# Mutating a minibinder against a nucleotidyl transferase domain

The target was a polymerase nucleotidyl transferase domain-containing protein from Actinomycetota, possibly just one domain of it: MATAAEASLTEDERRVVGRLVELMQERFGGRLRSVWLYGSRARSERPGPESDIDLLTIADPDEGTDDGLTAILLVDQAAQELGVERPLVSIKAYDPGWLESRRQIDSFFIRDVDRDKVVLYGEP

The starting design was a 93-residue minibinder: GNYTRDSPDGKKLREEAFKVIVEYLKSKKPSPSYLREVRKDLRVGIKGDKIGIQVEFPKPFDDYFPFYVDEKSVSSIEEIVELFREEFLEALN

This is the structural model for those sequences.
């Protein structure tokens, strides 16, 4: 991932995020549309002491699931599998309808995401 | 002033807008981490001739509130914040 290598991620952070994306593909299957890194880490800014790795996940809706919670638990699994310290990760999980709604109104939030994002999986 | 996201006035406006949001959210007893996410997602900026404040409420509230005011119709951060406060509280009650 050449663009992920340019982000403000340490080697261990890149390993955890890479494994996380693999676990998400396994767990969400065909529902998983995209995983994007955004925020200061995507802008290659020097991280502060409490800087999160910000991830935005787009997945087809599935009633009765909490995709954000699922993804957060997979961070724990990824760090544990790799034997590394769990990084501070913030995950938003939304469906394509949410994404389309935000792009249609050109919200400041989605404008920043679309400008800065590093595509870790799926469509831009 | 200049209310782009990274300008001094934009940053100050964002801080003041966040205080209004916190007053609204107090009754909902949000976790500190939720407030941190709302703060991180709060955006101010310029859209056309207008100063904008846009509030993203992540899950579980999962809501969106945009506010705009003509740059010509205000002369201070205090005026912008008072108009935001009025509209924000009216819309979310």
């Amino acid at each position: 991932m050449a663009t992920a290598a340019e982000a403000s991620l340490t080697e261990d952070e890149r390993r955890v995020v890479g494994r996380l994306v693999e676990l998400m593909q396994e767990r969400f299957g065909g529902r998983l549309r995209s995983v994007w890194l955004y925020g200061s880490r995507a802008r290659s800014e020097r991280p502060g002491p409490e800087s999160d790795i910000d991830l935005l996940t787009i997945a087809d809706p599935d009633e009765g699931t909490d995709d954000g919670l699922t993804a957060i638990l997979l961070v724990d699994q990824a760090a544990q599998e790799l034997g590394v310290e769990r990084p501070l990760v913030s995950i938003k999980a939304y469906d394509p309808g949410w994404l389309e709604s935000r792009r249609q109104i050109d919200s400041f939030f989605i404008r920043d995401v679309d400008r800065d994002k590093v595509v870790l999986y799926g469509e831009p | 002033g200049n209310y782009t996201r990274d300008s001094p006035d934009g940053k100050k406006l964002r801080e003041e807008a966040f205080k209004v949001i916190v007053e609204y959210l107090k009754s909902k007893k949000p976790s500190p981490s939720y407030l941190r996410e709302v703060r991180k997602d709060l955006r101010v900026g310029i859209k056309g001739d207008k100063i904008g404040i846009q509030v993203e409420f992540p899950k579980p509230f999962d809501d969106y509130f945009p506010f705009y005011v003509d740059e010509k119709s205000v002369s201070s951060i205090e005026e912008i914040v008072e108009l935001f406060r009025e509209e924000f509280l009216e819309a979310l009650n």

Let's begin with the site. On its polar side, the binder's second helix formed salt bridges: Arg36 to target Asp52, Lys40 to target Asp52 and Asp54, and Glu37 and Asp41 to target Lys92. Next door, the binder's strands covered a hydrophobic patch of target Ile105, Phe108 and Phe109, bordered by Arg102 and Asp112.

All structures and binding outcomes here were computed, not measured. Each round was compared with the baseline, meaning the best design up to that point.

## Round 1: E37K

E37K ranked lower than the starting design. Binder Glu37 had formed a salt bridge with target Lys92 and a hydrogen bond with Ser90, although it sat near the like-charged Asp52. Lysine found no lasting partner, and binder Arg36 also lost its salt bridge. Pairing with Lys92 apparently mattered more than relieving repulsion from Asp52.

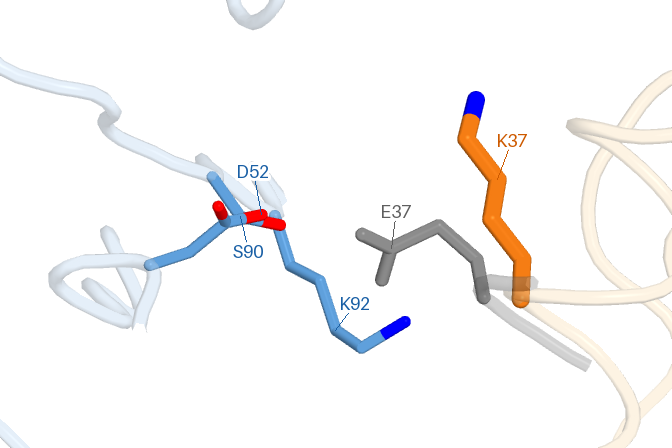
E37K is shown with the old side chain in gray, the new one in orange, and target Asp52, Ser90 and Lys92 in blue. Only one of the repeated predictions is pictured each time, with dashes for its possible hydrogen bonds; a bond that most other predictions lack is treated as absent in the text.

## Round 2: V44Y

V44Y was predicted to be strongly deleterious. In the binder's first strand, valine and tyrosine alike only grazed target Phe108, while the mutation cost binder Asp41 its packing against target Phe109. The bulky ring may have disturbed the binder's own structure, but the contacts explained little of so large a drop.

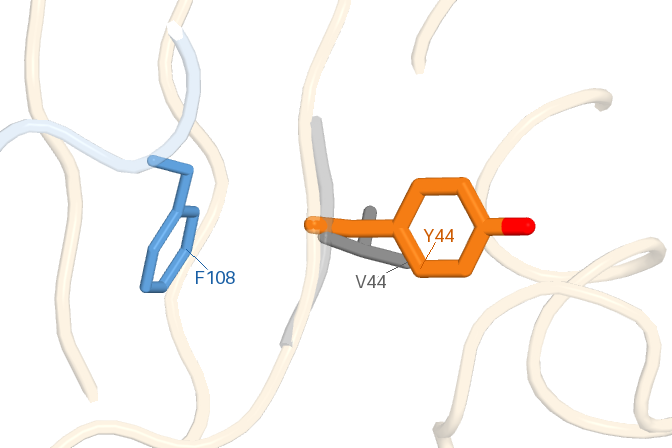
V44Y is shown beside target Phe108.

## Round 3: D41E/Q54R/E56S

D41E/Q54R/E56S came out far behind in the prediction. Binder Asp41 had paired with target Lys92. On the second strand, Gln54 had hydrogen-bonded to the backbone of target Phe108, and Glu56 had paired with target Arg102. The variant could not be placed reliably, so its contacts were unknown. Removing an acid and adding a base near Arg102 may have contributed.

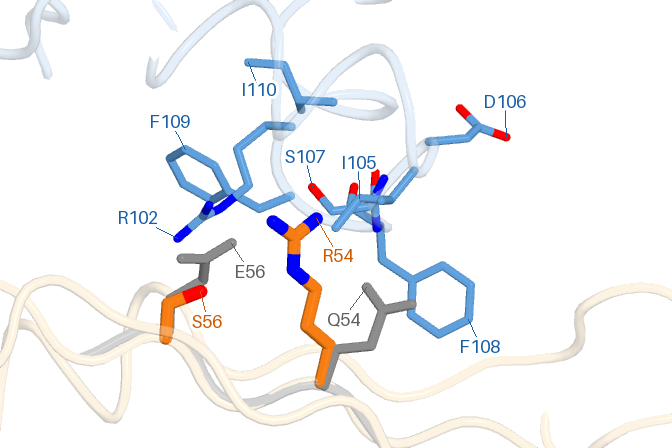
Q54R and E56S are overlaid on the earlier pose, near target Arg102, Phe108 and Phe109.

## Round 4: R5P/V22A/S33F

R5P/V22A/S33F ranked higher and became the baseline. Arg5, in a binder loop, had paired with target Asp112 but lay close to target Arg43 and Arg115. Proline gave up both the attraction and the repulsion. The binder's helical positions 22 and 33 had no persistent target contact before or after. Less crowding of positive charge was one possible reason, though no mutation could be credited individually.

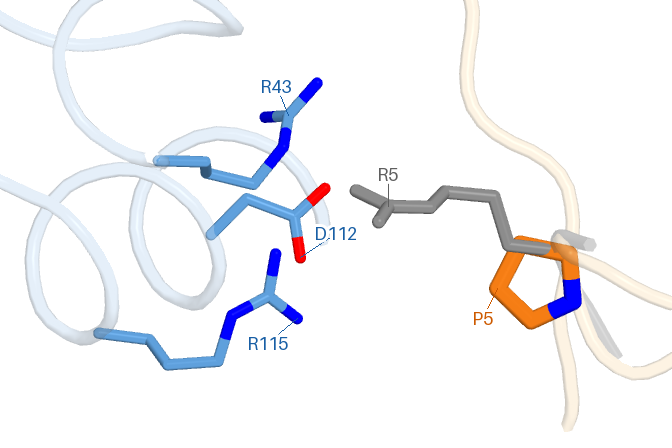
R5P appears with target Arg43, Asp112 and Arg115.

## Round 5: R36H/G52L/Y64E

With R36H/G52L/Y64E, predicted affinity was much lower. Binder Arg36 had engaged target Asp52 and the Glu50 backbone, Gly52 had skimmed target Phe108, and Tyr64, on the third strand, had rested against target Arg102, Ile105 and Ser107. No dependable arrangement emerged for the variant. Losing the aromatic ring or crowding Phe108 could have been responsible.

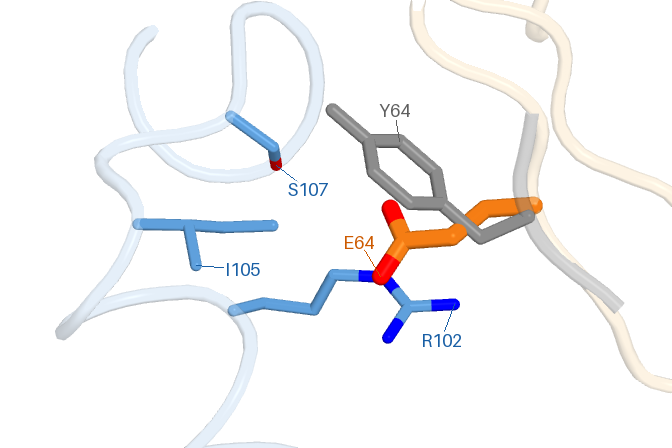
Y64E is superimposed on the earlier pose, with target Arg102, Ile105 and Ser107.

## Round 6: K40R/D41T/R43Q

K40R/D41T/R43Q ranked far lower. Each replaced binder residue had made salt bridges: Lys40 with target Asp52 and Asp54, Asp41 with target Lys92, and Arg43 with target Asp112. That arginine had also lain across target Phe108 and Phe109. The new complex was too uncertain to interpret, and this round alone could not apportion the damage.

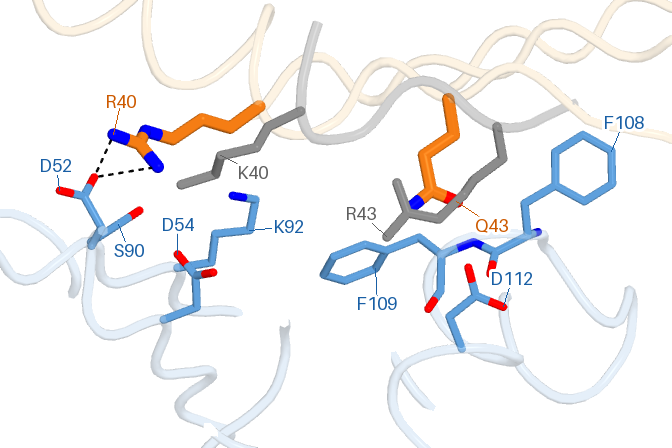
K40R and R43Q are drawn with target Asp52, Asp54, Phe108, Phe109 and Asp112.

## Round 7: R36H/I46V/P58A

R36H/I46V/P58A was predicted to be deleterious. Histidine only brushed target Asp52, giving up binder Arg36's salt bridge and hydrogen bond. Binder Val46 stayed as peripheral as isoleucine, and Ala58 lost proline's faint contact with target Tyr94. Elsewhere, binder Asp63 gained a backbone hydrogen bond to target Arg102, but Lys47 and Lys59 stopped packing against target Phe108 and Tyr94, respectively. The losses seemingly outweighed the gain.

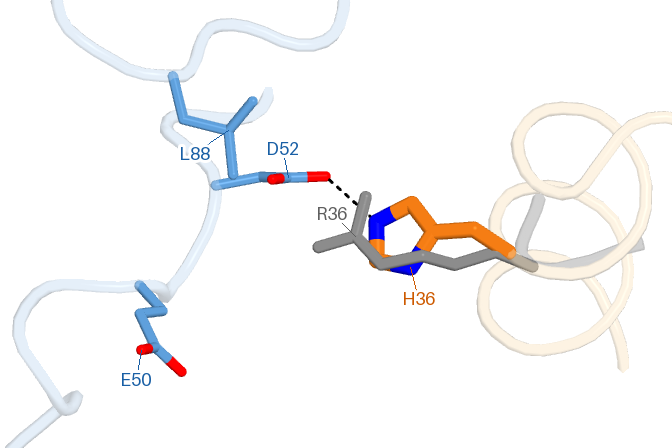
R36H is shown near target Glu50, Asp52 and Leu88.

## Round 8: K47I/G52Y/P58W

K47I/G52Y/P58W fell far behind in the prediction. Lys47, on the binder's first strand, had hydrogen-bonded to the backbone of target Ile105 and leaned on Phe108. An isoleucine side chain cannot make that bond, and large rings at the barely engaged binder positions 52 and 58 may not have fitted. Without a trustworthy model of the complex, these remained guesses.

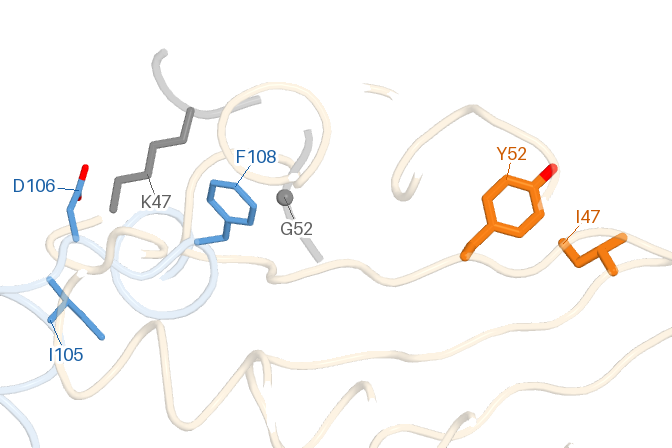
K47I and G52Y are laid onto the earlier pose, beside target Ile105, Asp106 and Phe108.

## Round 9: D62I

Predicted affinity was lower for D62I. Asp62, on the binder's third strand, had made glancing contact with target Tyr94. Isoleucine lost this, and binder Lys59 also stopped packing against the ring. The aspartate may have helped to position the neighboring loop.

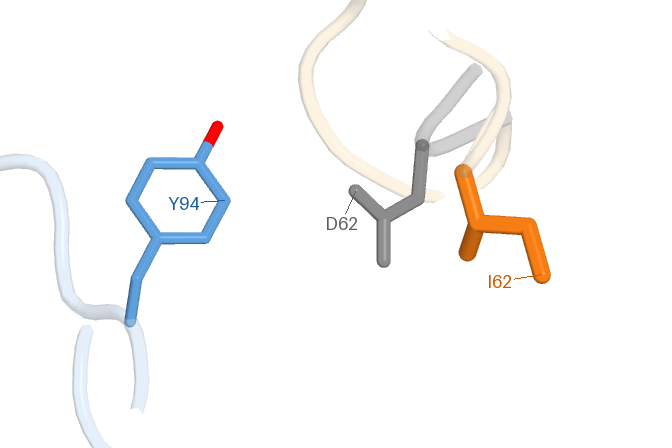
D62I appears with target Tyr94.

## Round 10: D41T

D41T was predicted to be beneficial and joined R5P/V22A/S33F in the baseline. Threonine replaced the salt bridge to target Lys92 with packing and stayed against Phe109. Binder Glu37 gained a backbone hydrogen bond to Lys92, and Lys40 gained packing against target Asp52 and Ser90, although binder Glu56 and Lys59 no longer rested on target Phe109 and Tyr94, respectively.

A compact, neutral side chain may have let the helix settle closer while Glu37 still balanced the lysine's charge. Looking back, round 6 had probably suffered from K40R, R43Q or the combination.

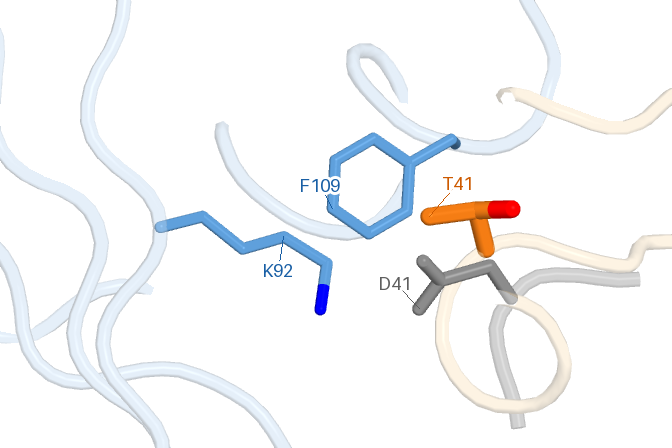
D41T is shown with target Lys92 and Phe109.

## Round 11: E37S/K40Y/E56A

E37S/K40Y/E56A ranked far lower than the new baseline. It removed the binder's charged partners for target Lys92, Asp52, Asp54 and Arg102, along with the hydrogen bond that binder Glu56 now made to target Trp98. No convincing placement was found, plausibly because so much charge complementarity had vanished at once.

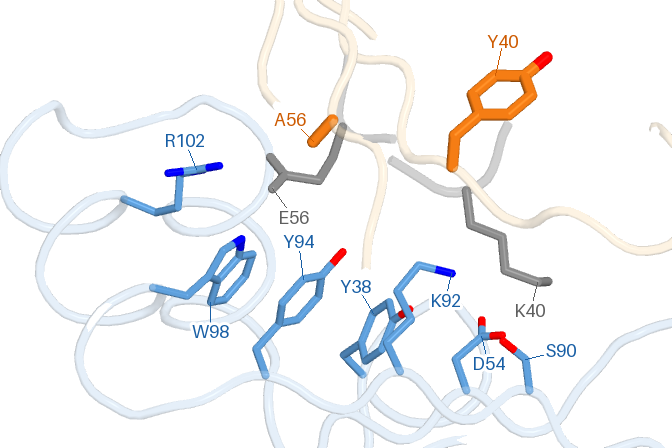
K40Y and E56A are overlaid on the earlier pose, with target Asp54, Lys92, Trp98 and Arg102.

## Round 12: I46P/K47R/Y64F

The prediction for I46P/K47R/Y64F was strongly deleterious. Binder Ile46 had hardly reached target Phe108, whereas Lys47 had engaged target Ile105 and Phe108, and Tyr64 had covered target Arg102 and Ile105. The variant's position could not be established. Proline lacks a backbone amide hydrogen and may have disrupted the first strand, but the conservative mutations could not be cleared.

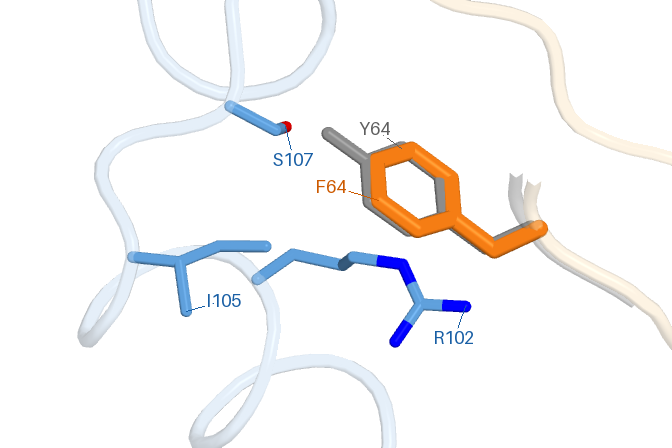
Y64F is superimposed on the earlier pose, near target Arg102, Ile105 and Ser107.

## Round 13: E71A

E71A was predicted to be neutral and was not kept. Neither glutamate nor alanine in this binder loop made a sustained target contact, which fitted the lack of effect.

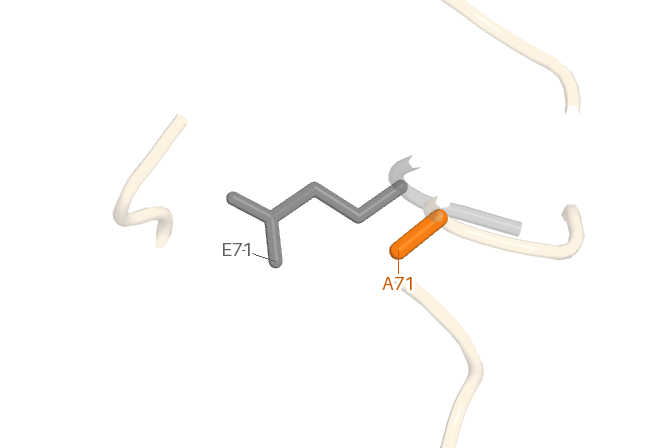
E71A is shown with no target residue close enough to draw.

## Round 14: G52S/E56L/Y64W

G52S/E56L/Y64W gave much lower predicted affinity. Yet packing was plentiful: binder Ser52 met target Phe108, Leu56 met target Tyr94, Trp98 and Phe109, and Trp64 kept tyrosine's partners. Binder Lys47 even gained a hydrogen bond to the target Asp106 backbone.

However, binder Glu56's salt bridge to target Arg102 and hydrogen bond to Trp98 were gone, as was binder Glu37's backbone bond to target Lys92. Extra packing seemed a poor substitute for those polar interactions, though no mutation was isolated.

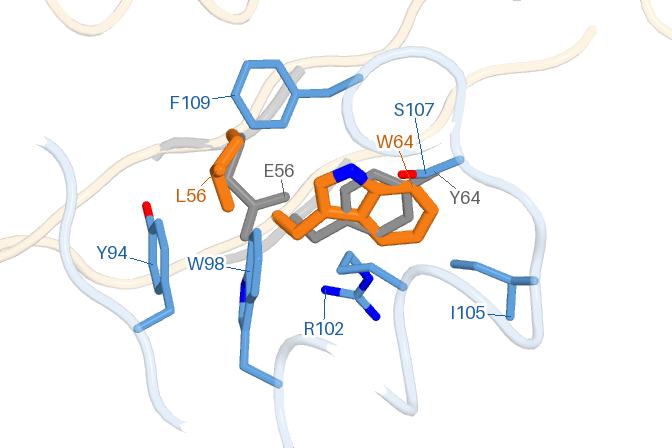
E56L and Y64W appear among target Tyr94, Trp98, Arg102, Ile105 and Phe109.

## Round 15: E37N

E37N came out far behind in the prediction. Asparagine preserved the hydrogen bond to target Ser90 and the backbone bond to Lys92, and it removed the repulsion from Asp52, but it could not form the salt bridge. Together with E37K, this suggested that the negative charge itself mattered at binder position 37.

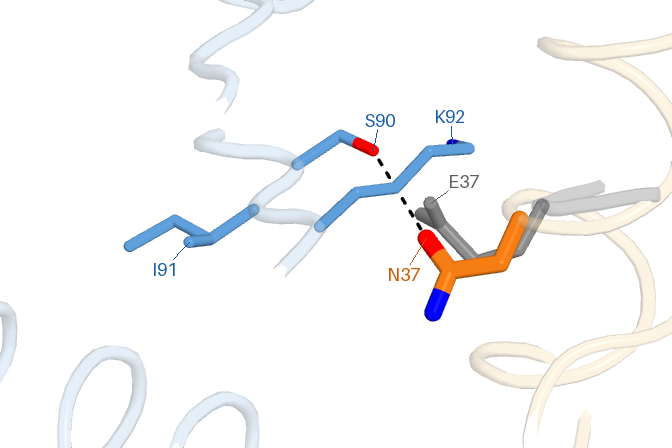
E37N is drawn beside target Ser90, Ile91 and Lys92.

## Round 16: I46V/E56Q/Y64E

I46V/E56Q/Y64E ranked far lower. Binder position 46 still only skimmed target Phe108. Binder Gln56 lost glutamate's hold on target Arg102 and scarcely reached Trp98. Binder Glu64 made its own salt bridge to Arg102 but gave up packing against target Ile105. Supplying the charge from another position evidently did not compensate.

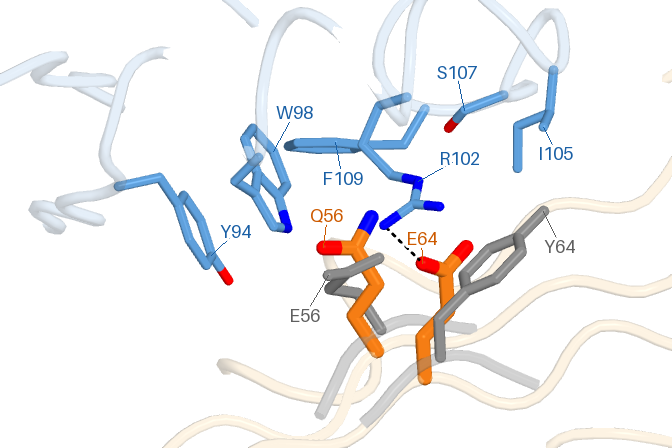
E56Q and Y64E are shown with target Trp98, Arg102, Ile105 and Phe109.

## The design with R5P/V22A/S33F/D41T

The best design overall came from round 10, carried R5P/V22A/S33F/D41T, and ranked far higher than the start, with a confidently predicted interface: GNYTPDSPDGKKLREEAFKVIAEYLKSKKPSPFYLREVRKTLRVGIKGDKIGIQVEFPKPFDDYFPFYVDEKSVSSIEEIVELFREEFLEALN

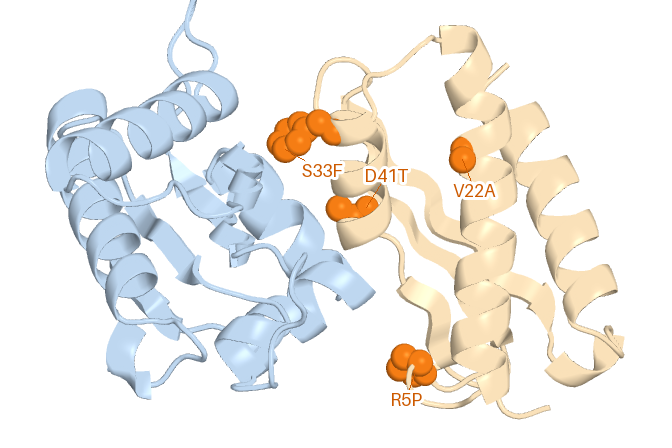
The whole complex shows the target in pale blue and the binder in pale orange, with side chains that differ from the start as orange spheres.

So what did this target want? On the binder's second helix, the predictions favored an acid at 37 for target Lys92, a lysine at 40 for target Asp52 and Asp54, and a small, neutral threonine at 41 against target Lys92 and Phe109. Positions 37 and 41 had the clearest support, from single mutations.

On the binder's strands, where the evidence came from combined mutations, they favored side chains offering both packing and polar bonds: Arg43 across target Phe108 and Phe109 to Asp112, Lys47 and Gln54 against Phe108 and the nearby target backbone, and Glu56 against target Trp98 and Arg102. Binder Tyr64 supplied an aromatic face for target Arg102 and Ile105.

The predictions argued against neutralizing or reversing binder Glu37, placing tyrosine at 44, or placing isoleucine at 62. More tentatively, they disfavored enlarging binder Gly52, putting proline in the first strand, and trading Glu56's polar bonds for hydrophobic contact.